Side-chain choices in a nanobody against a bacterial cupin protein

The surface covered by the nanobody in this study lay on a bacterial cupin domain-containing protein. It took in a loop near the amino terminus, part of a helix, and stretches of beta strand with the turn between them, and it mixed hydrophobic side chains with polar and charged ones. All structures and outcomes here came from a prediction model, and real binding may differ.

The target sequence was: MAEKIRESSAAHIGVVAARTEVDKITSGLRSAPLFEHGTLLVKFYAPRGHDAQTPHTRDEVYVIAQGRGTFFDGSERRPFVAGDMLFVAAGITHRFEQFSDDFGTWVMFYGPEGGEH

The starting nanobody was: QVQLQESGGGLVQPGGSLRLSCAASGFLVRYMWMSWVRQAPGEGREWVSGIYNPRGIKDYADSVKGRFTIARDNVKNTLYLLMDSLKSDDTAVYYCAKRRRSDGTPDSVDADSWGQGTQVTVSS

Predicted starting complex, target first:
Amino acid sequence: MAEKIRESSAAHIGVVAARTEVDKITSGLRSAPLFEHGTLLVKFYAPRGHDAQTPHTRDEVYVIAQGRGTFFDGSERRPFVAGDMLFVAAGITHRFEQFSDDFGTWVMFYGPEGGEH
Amino acid sequence: QVQLQESGGGLVQPGGSLRLSCAASGFLVRYMWMSWVRQAPGEGREWVSGIYNPRGIKDYADSVKGRFTIARDNVKNTLYLLMDSLKSDDTAVYYCAKRRRSDGTPDSVDADSWGQGTQVTVSS
Repeated sequence: MAEKIRESSAAHIGVVAARTEVDKITSGLRSAPLFEHGTLLVKFYAPRGHDAQTPHTRDEVYVIAQGRGTFFDGSERRPFVAGDMLFVAAGITHRFEQFSDDFGTWVMFYGPEGGEH
Repeated sequence: QVQLQESGGGLVQPGGSLRLSCAASGFLVRYMWMSWVRQAPGEGREWVSGIYNPRGIKDYADSVKGRFTIARDNVKNTLYLLMDSLKSDDTAVYYCAKRRRSDGTPDSVDADSWGQGTQVTVSS
């Protein structure tokens, strides 16, 4: 017999739900995995005080959801605000600096280990 | 970081039923690849069942098909394994696992997060 209702093949995750999961993290980075499909992994990242992340092995995209600050991309420092998109290639040292208390960002990892060539 | 906590194991007679629960914290179960993996005494880890997003497709090891059902409750952010018609061969510690996304293998025993496990004992 045919299935009554199937789960949607689409996803919709609000910033409130994302922050709720981040706020449950008690140790380590305040980075909550929320969605994955193929090589794509979506997280929400909301560090407090200091950004203690280390370089990642895949290419990543940030889309700033809330807040402001300075982004160090391994060579330059540039201000960011909500709505900005930031790209970081695999292996590159980067960090958020002097960010506001309400800072939070979507993080999308994709592609192969070591990044695209 | 993320946390997984299994519960619901116990001692049961052959033919009995159990429901295992895995409460998740720090990530959303709804959109993650999740699985149950078991380890019998003196054995390696054996993949039991998985649920794969975005469609929520469920898959089972041949040894448990028709007897076990994987499910999730997205409101409670909890994964379940409903086990019916239990056999002595099902005796093991059962782990909830958040899959390592990069290998692509449905029946992989690799994971980036594990619970502590819950013991299931089926004794004749």

Residues were numbered sequentially along each chain, not by an antibody scheme. CDR1, CDR2 and CDR3 denote the binder's three variable loops.

Trial 1 made the substitution P54F in CDR2. The starting design could not be placed reliably on the target, so the contacts of its proline were unknown. The variant scored above the start and became the best design so far. F54 lay against target S8, S9, F35 and H37. A large aromatic side chain probably helped by spanning the gap between the target's amino-terminal loop and its strand, although removing proline may also have freed the CDR2 backbone.

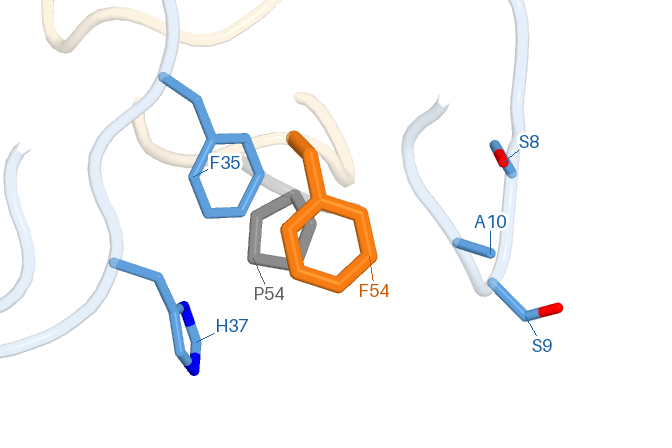
P54F is shown with target S8, S9, A10, F35 and H37, with the old side chain in gray, the new one in orange and target residues in blue. The close-ups each come from a single predicted structure, whose polar contacts are dashed; only those that persist from model to model count as bonds in the text.

Trial 2 added N53Q+R55Y+K58F, all in CDR2. Binder N53 had only grazed target H37, binder R55 had brushed target S8, and binder K58 had no lasting partner. Computed binding went up, and all three substitutions were carried forward. Y55 rested on target H37 and hydrogen-bonded to it, F58 met target I5, and Q53 made no persistent contact. The unchanged binder Y52 also gained a hydrogen bond to the backbone of target E36. Exchanging flexible, charged side chains for rings plausibly buried more surface, but no single substitution could be given the credit.

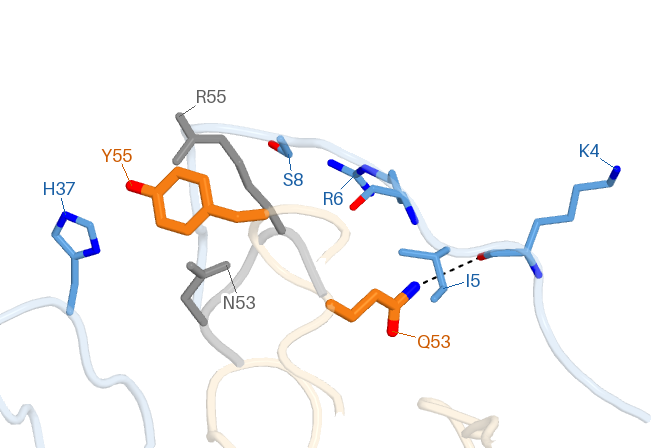
N53Q+R55Y is shown with target K4, I5, R6, S8 and H37.

Trial 3 tested I51L at a CDR2 position that had no regular contact with the target. Predicted binding was essentially unchanged, and I51 was retained. Leucine did not engage the target either, so this exchange between hydrophobic residues of equal size presumably left the interface undisturbed.

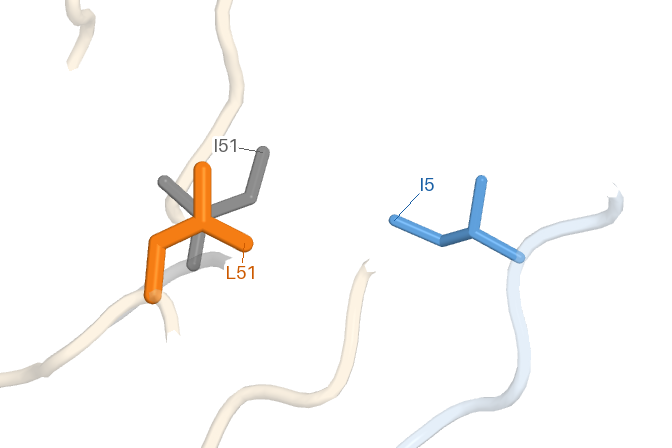
I51L is shown with target I5.

Trial 4 made Y31H in CDR1. The tyrosine had packed against target A11, I13 and F35, while its backbone hydrogen-bonded to that of target E36. The substitution was predicted to destabilize the complex greatly and was dropped. The variant had no dependable position on the target. Histidine is smaller and more polar than tyrosine and may have covered this hydrophobic patch poorly.

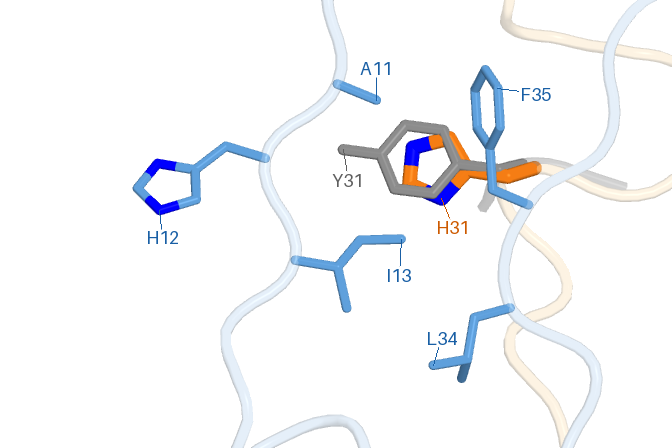
Y31H is shown with target A11, H12, I13, L34 and F35.

In trial 5, F27P replaced a CDR1 phenylalanine that had rested on target P33. Computed binding fell sharply, so F27 stayed. No convincing arrangement of the two proteins emerged. Aromatic rings pack well against proline, and the substitution removed such a pairing. The new proline also restricted the binder's backbone, which could have distorted CDR1.

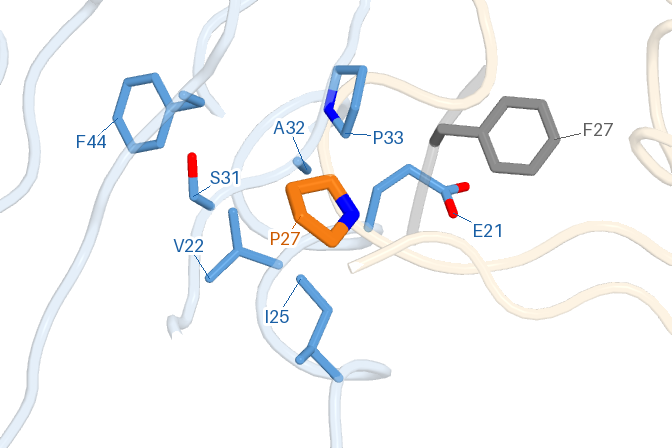
F27P, laid onto the earlier design's pose, is shown with target E21, V22, I25, S31, A32, P33 and F44.

Trial 6 combined F27Y+F54M+F58R across CDR1 and CDR2. Binder F27 had touched target P33, binder F54 by now covered target S9, A10, A11 and F35, and binder F58 lay against target I5. The combination scored far below the best design so far and was discarded. Its binding geometry was uncertain. Each phenylalanine had given way to something more polar or more flexible, which may have weakened hydrophobic packing, but the individual effects could not be separated.

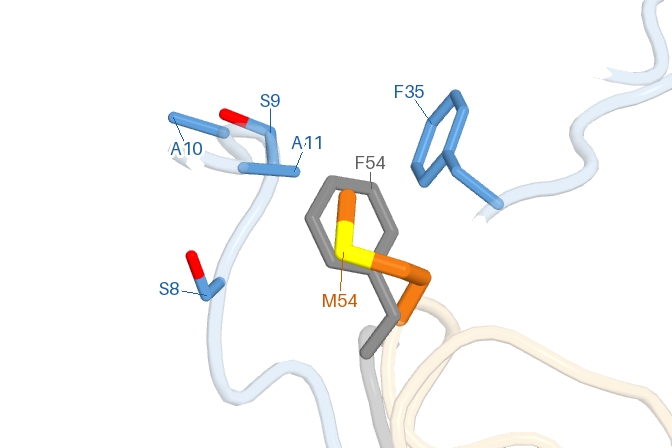
F54M is shown with target S8, S9, A10, A11 and F35.

Trial 7 introduced G26Y in CDR1, where the glycine backbone had hydrogen-bonded to E21 in the target helix. The change was expected to hurt binding severely, and glycine was kept. The binder no longer settled into a clear position. A tyrosine may have been too bulky so near the helix, or the loop may have needed a backbone shape that only glycine adopts easily.

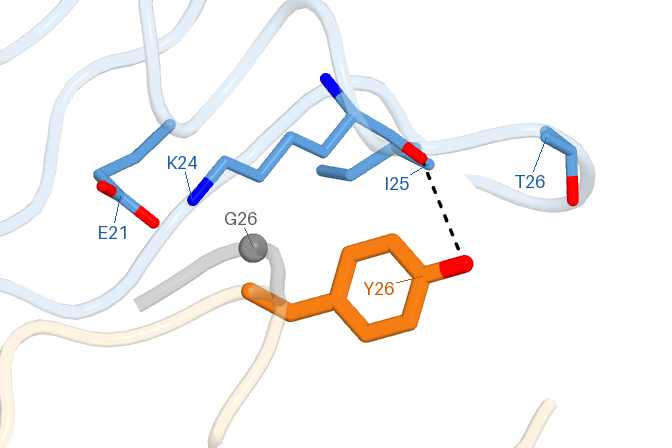
G26Y is shown with target E21, K24, I25 and T26.

Trial 8 made L28Y, also in CDR1. The leucine had nestled among target I13, E21 and L34, with a hydrogen bond from its backbone to that of target P33. Tyrosine was predicted to diminish binding greatly and was not adopted. The resulting complex was too uncertain for contacts to be assigned. A long, rigid ring probably fitted badly in the space between the target's helix and strand.

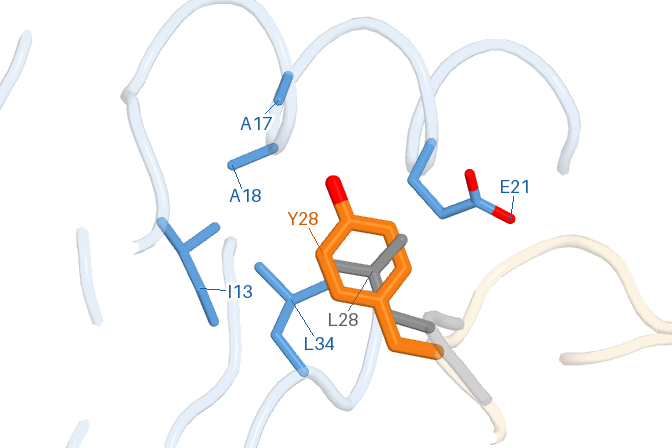
L28Y is shown with target I13, A17, A18, E21 and L34.

Trial 9 tested L28V, shortening the side chain that had reached target I13, E21 and L34. Computed binding went down steeply, and leucine remained. Again there was no reliable placement. Valine is hydrophobic, but it branches closer to the backbone and reaches less far. Together with the tyrosine result, this suggested that the site depended on a close match of shape.

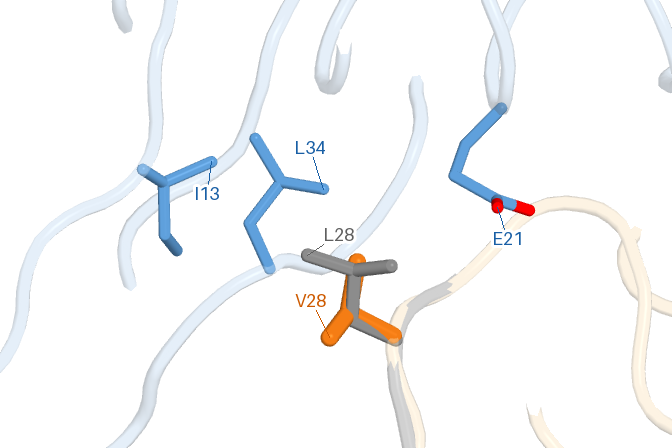
L28V is shown with target I13, E21 and L34.

In trial 10, Y31G removed the binder side chain that had covered target A11, I13 and F35. The variant scored below the best design so far and was set aside. Its interface was poorly defined. Glycine could in principle have kept the backbone hydrogen bond to target E36, so lost packing or a looser loop was the likely cause. The contacts did not explain why glycine cost less than histidine.

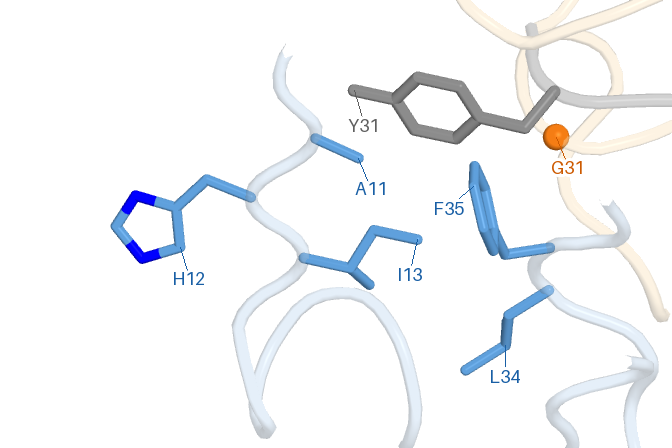
Y31G is shown with target A11, H12, I13, L34 and F35.

Trial 11 made L28Q, putting an amide where leucine had met target I13, E21 and L34. A large destabilization of the complex was predicted, and the substitution was rejected. The binder could not be positioned with confidence. Burying an amide is costly unless it finds hydrogen-bond partners, which isoleucine and leucine side chains cannot supply. The three replacements suggested that both the shape and the nonpolar character of binder L28 mattered.

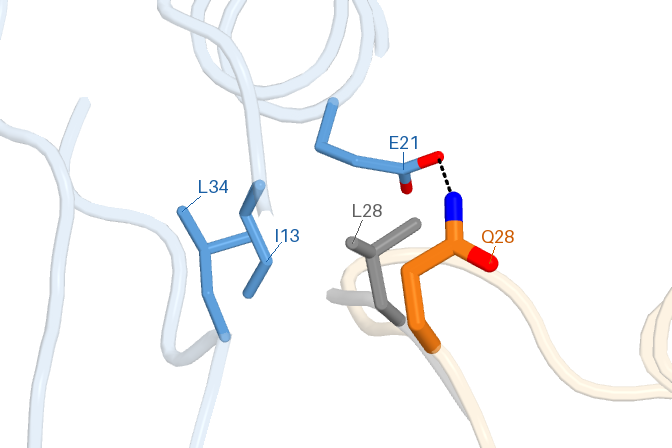
L28Q is shown with target I13, E21 and L34.

Trial 12 tested Y31F, which removed only the hydroxyl from the ring lying against target A11, I13 and F35. This variant scored far below the best design so far, so tyrosine stayed. No trustworthy binding mode was found, which implied that an aromatic ring alone was insufficient. The hydroxyl may have had a polar role, although the contacts seen at this stage showed no partner for it.

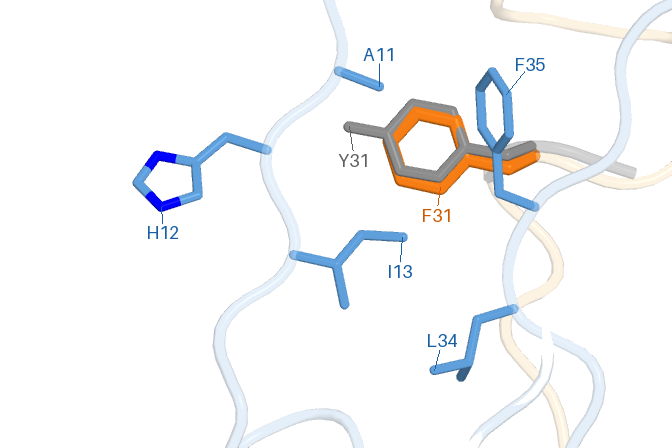
Y31F is shown with target A11, H12, I13, L34 and F35.

Trial 13 made R101H in CDR3. The arginine had formed a salt bridge with target E113 but had also sat near the positive charge of target R58. The substitution was predicted to boost binding and was carried forward. H101 packed against target E36 and L41, and hydrogen-bonded to target E36 and to the backbone of target G38 and T39. A compact, mostly neutral ring that can both donate and accept hydrogen bonds seemed to suit this turn. That fit, with relief from charge repulsion, probably outweighed the lost salt bridge.

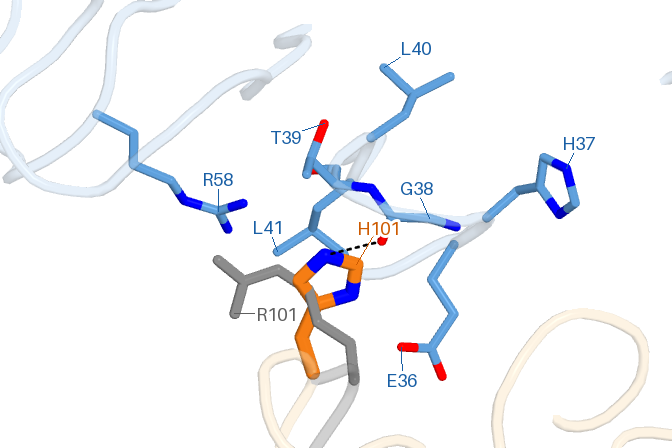
R101H is shown with target E36, H37, G38, T39, L40, L41 and R58.

Trial 14 introduced G104K at a CDR3 glycine with no sustained target contact. Computed binding rose, making this the best design so far. K104 hydrogen-bonded to the backbone of target G38, while binder W33 lost its packing against target E36. Lysine is long and its amino group pairs well with an exposed carbonyl, so the added hold on the turn may have more than repaid that loss.

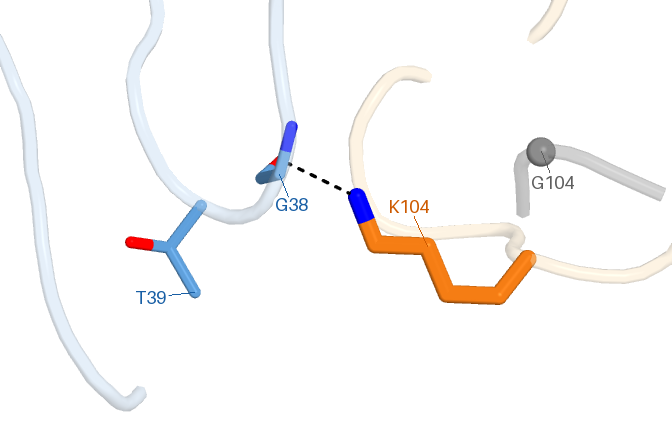
G104K is shown with target G38 and T39.

Trial 15 tested Y31D. The binder tyrosine still lay against target A11, I13 and F35 and kept its backbone pairing with target E36, and it now also hydrogen-bonded to the backbone of target H12. Aspartate was expected to hurt binding greatly and was not kept. The variant lacked a well-defined position, probably because a short, charged side chain could neither cover the hydrophobic patch nor replace the bond to target H12. That bond also offered a possible explanation for the phenylalanine result, since of the residues tried here only tyrosine combined a ring with a hydroxyl.

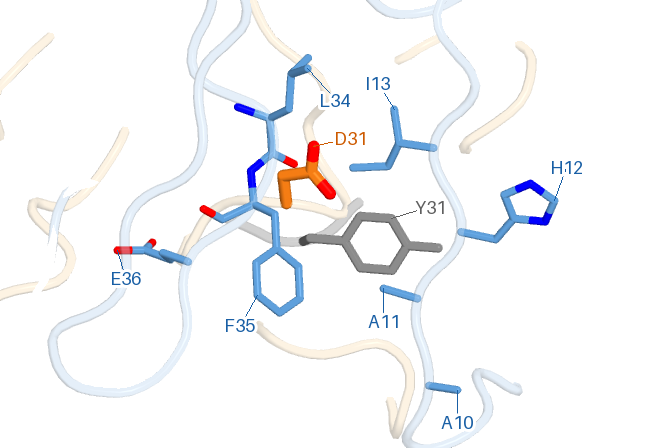
Y31D, laid onto the earlier design's pose, is shown with target A10, A11, H12, I13, L34, F35 and E36.

Trial 16 made Y55R, restoring the original CDR2 residue where the tyrosine by now only skimmed target H37. The variant scored about level with the best design so far, and Y55 was retained. R55 packed against target H37 but approached the like charge of target R6, and these effects may have offset each other. Tyrosine at this position thus appeared dispensable by this stage, whatever it had contributed in trial 2.

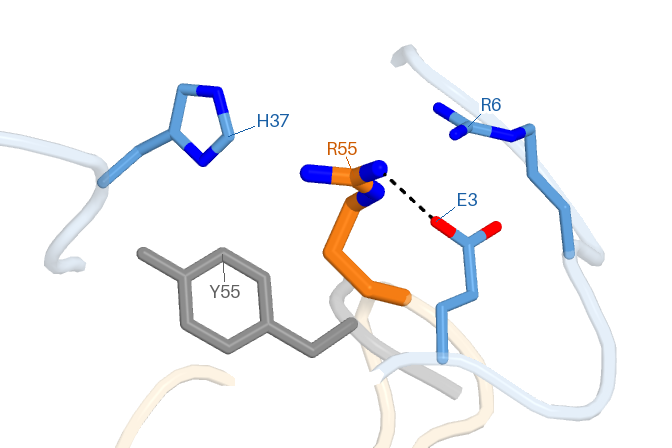
Y55R, with the old binder laid onto the new pose, is shown with target E3, R6 and H37.

The best design overall was the one from trial 14, carrying N53Q+P54F+R55Y+K58F+R101H+G104K. It scored far above the starting nanobody, although its interface was predicted with only moderate confidence.

Its sequence was: QVQLQESGGGLVQPGGSLRLSCAASGFLVRYMWMSWVRQAPGEGREWVSGIYQFYGIFDYADSVKGRFTIARDNVKNTLYLLMDSLKSDDTAVYYCAKRRHSDKTPDSVDADSWGQGTQVTVSS

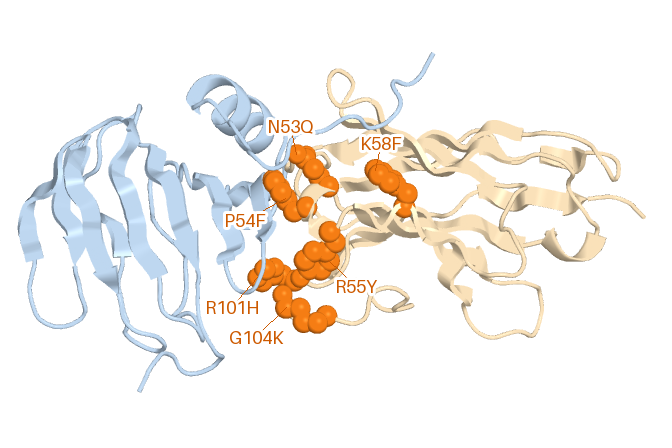
The whole final complex is shown with the target in pale blue, the binder in pale orange and the side chains that differ from the start as orange spheres.

The predictions favored a binder whose CDR1 lay closely along the target strand from P33 to E36, held by backbone hydrogen bonds from binder L28, Y31 and W33 and by packing from binder M32. Within that loop they preferred glycine at 26 beside the target helix, phenylalanine at 27 against target P33, leucine at 28 between helix and strand, and tyrosine at 31 over target A11, I13 and F35. Every substitution tried in CDR1 lowered computed binding, including the conservative L28V and Y31F.

Around that core, the predictions favored an aromatic ring at binder position 54 to bridge the target's amino-terminal loop and strand, with histidine at 101 and lysine at 104 to hydrogen-bond to the turn at target G38 and T39. Binder R30 and R72 formed modelled salt bridges with target E7, but their importance was untested, and binder positions 51 and 55 tolerated the alternatives tried. The changes to avoid, on these predictions, were added bulk at binder position 26, proline at 27, a different size or polarity at 28, the loss of either ring or hydroxyl at 31, and the joint replacement of the phenylalanines at 27, 54 and 58.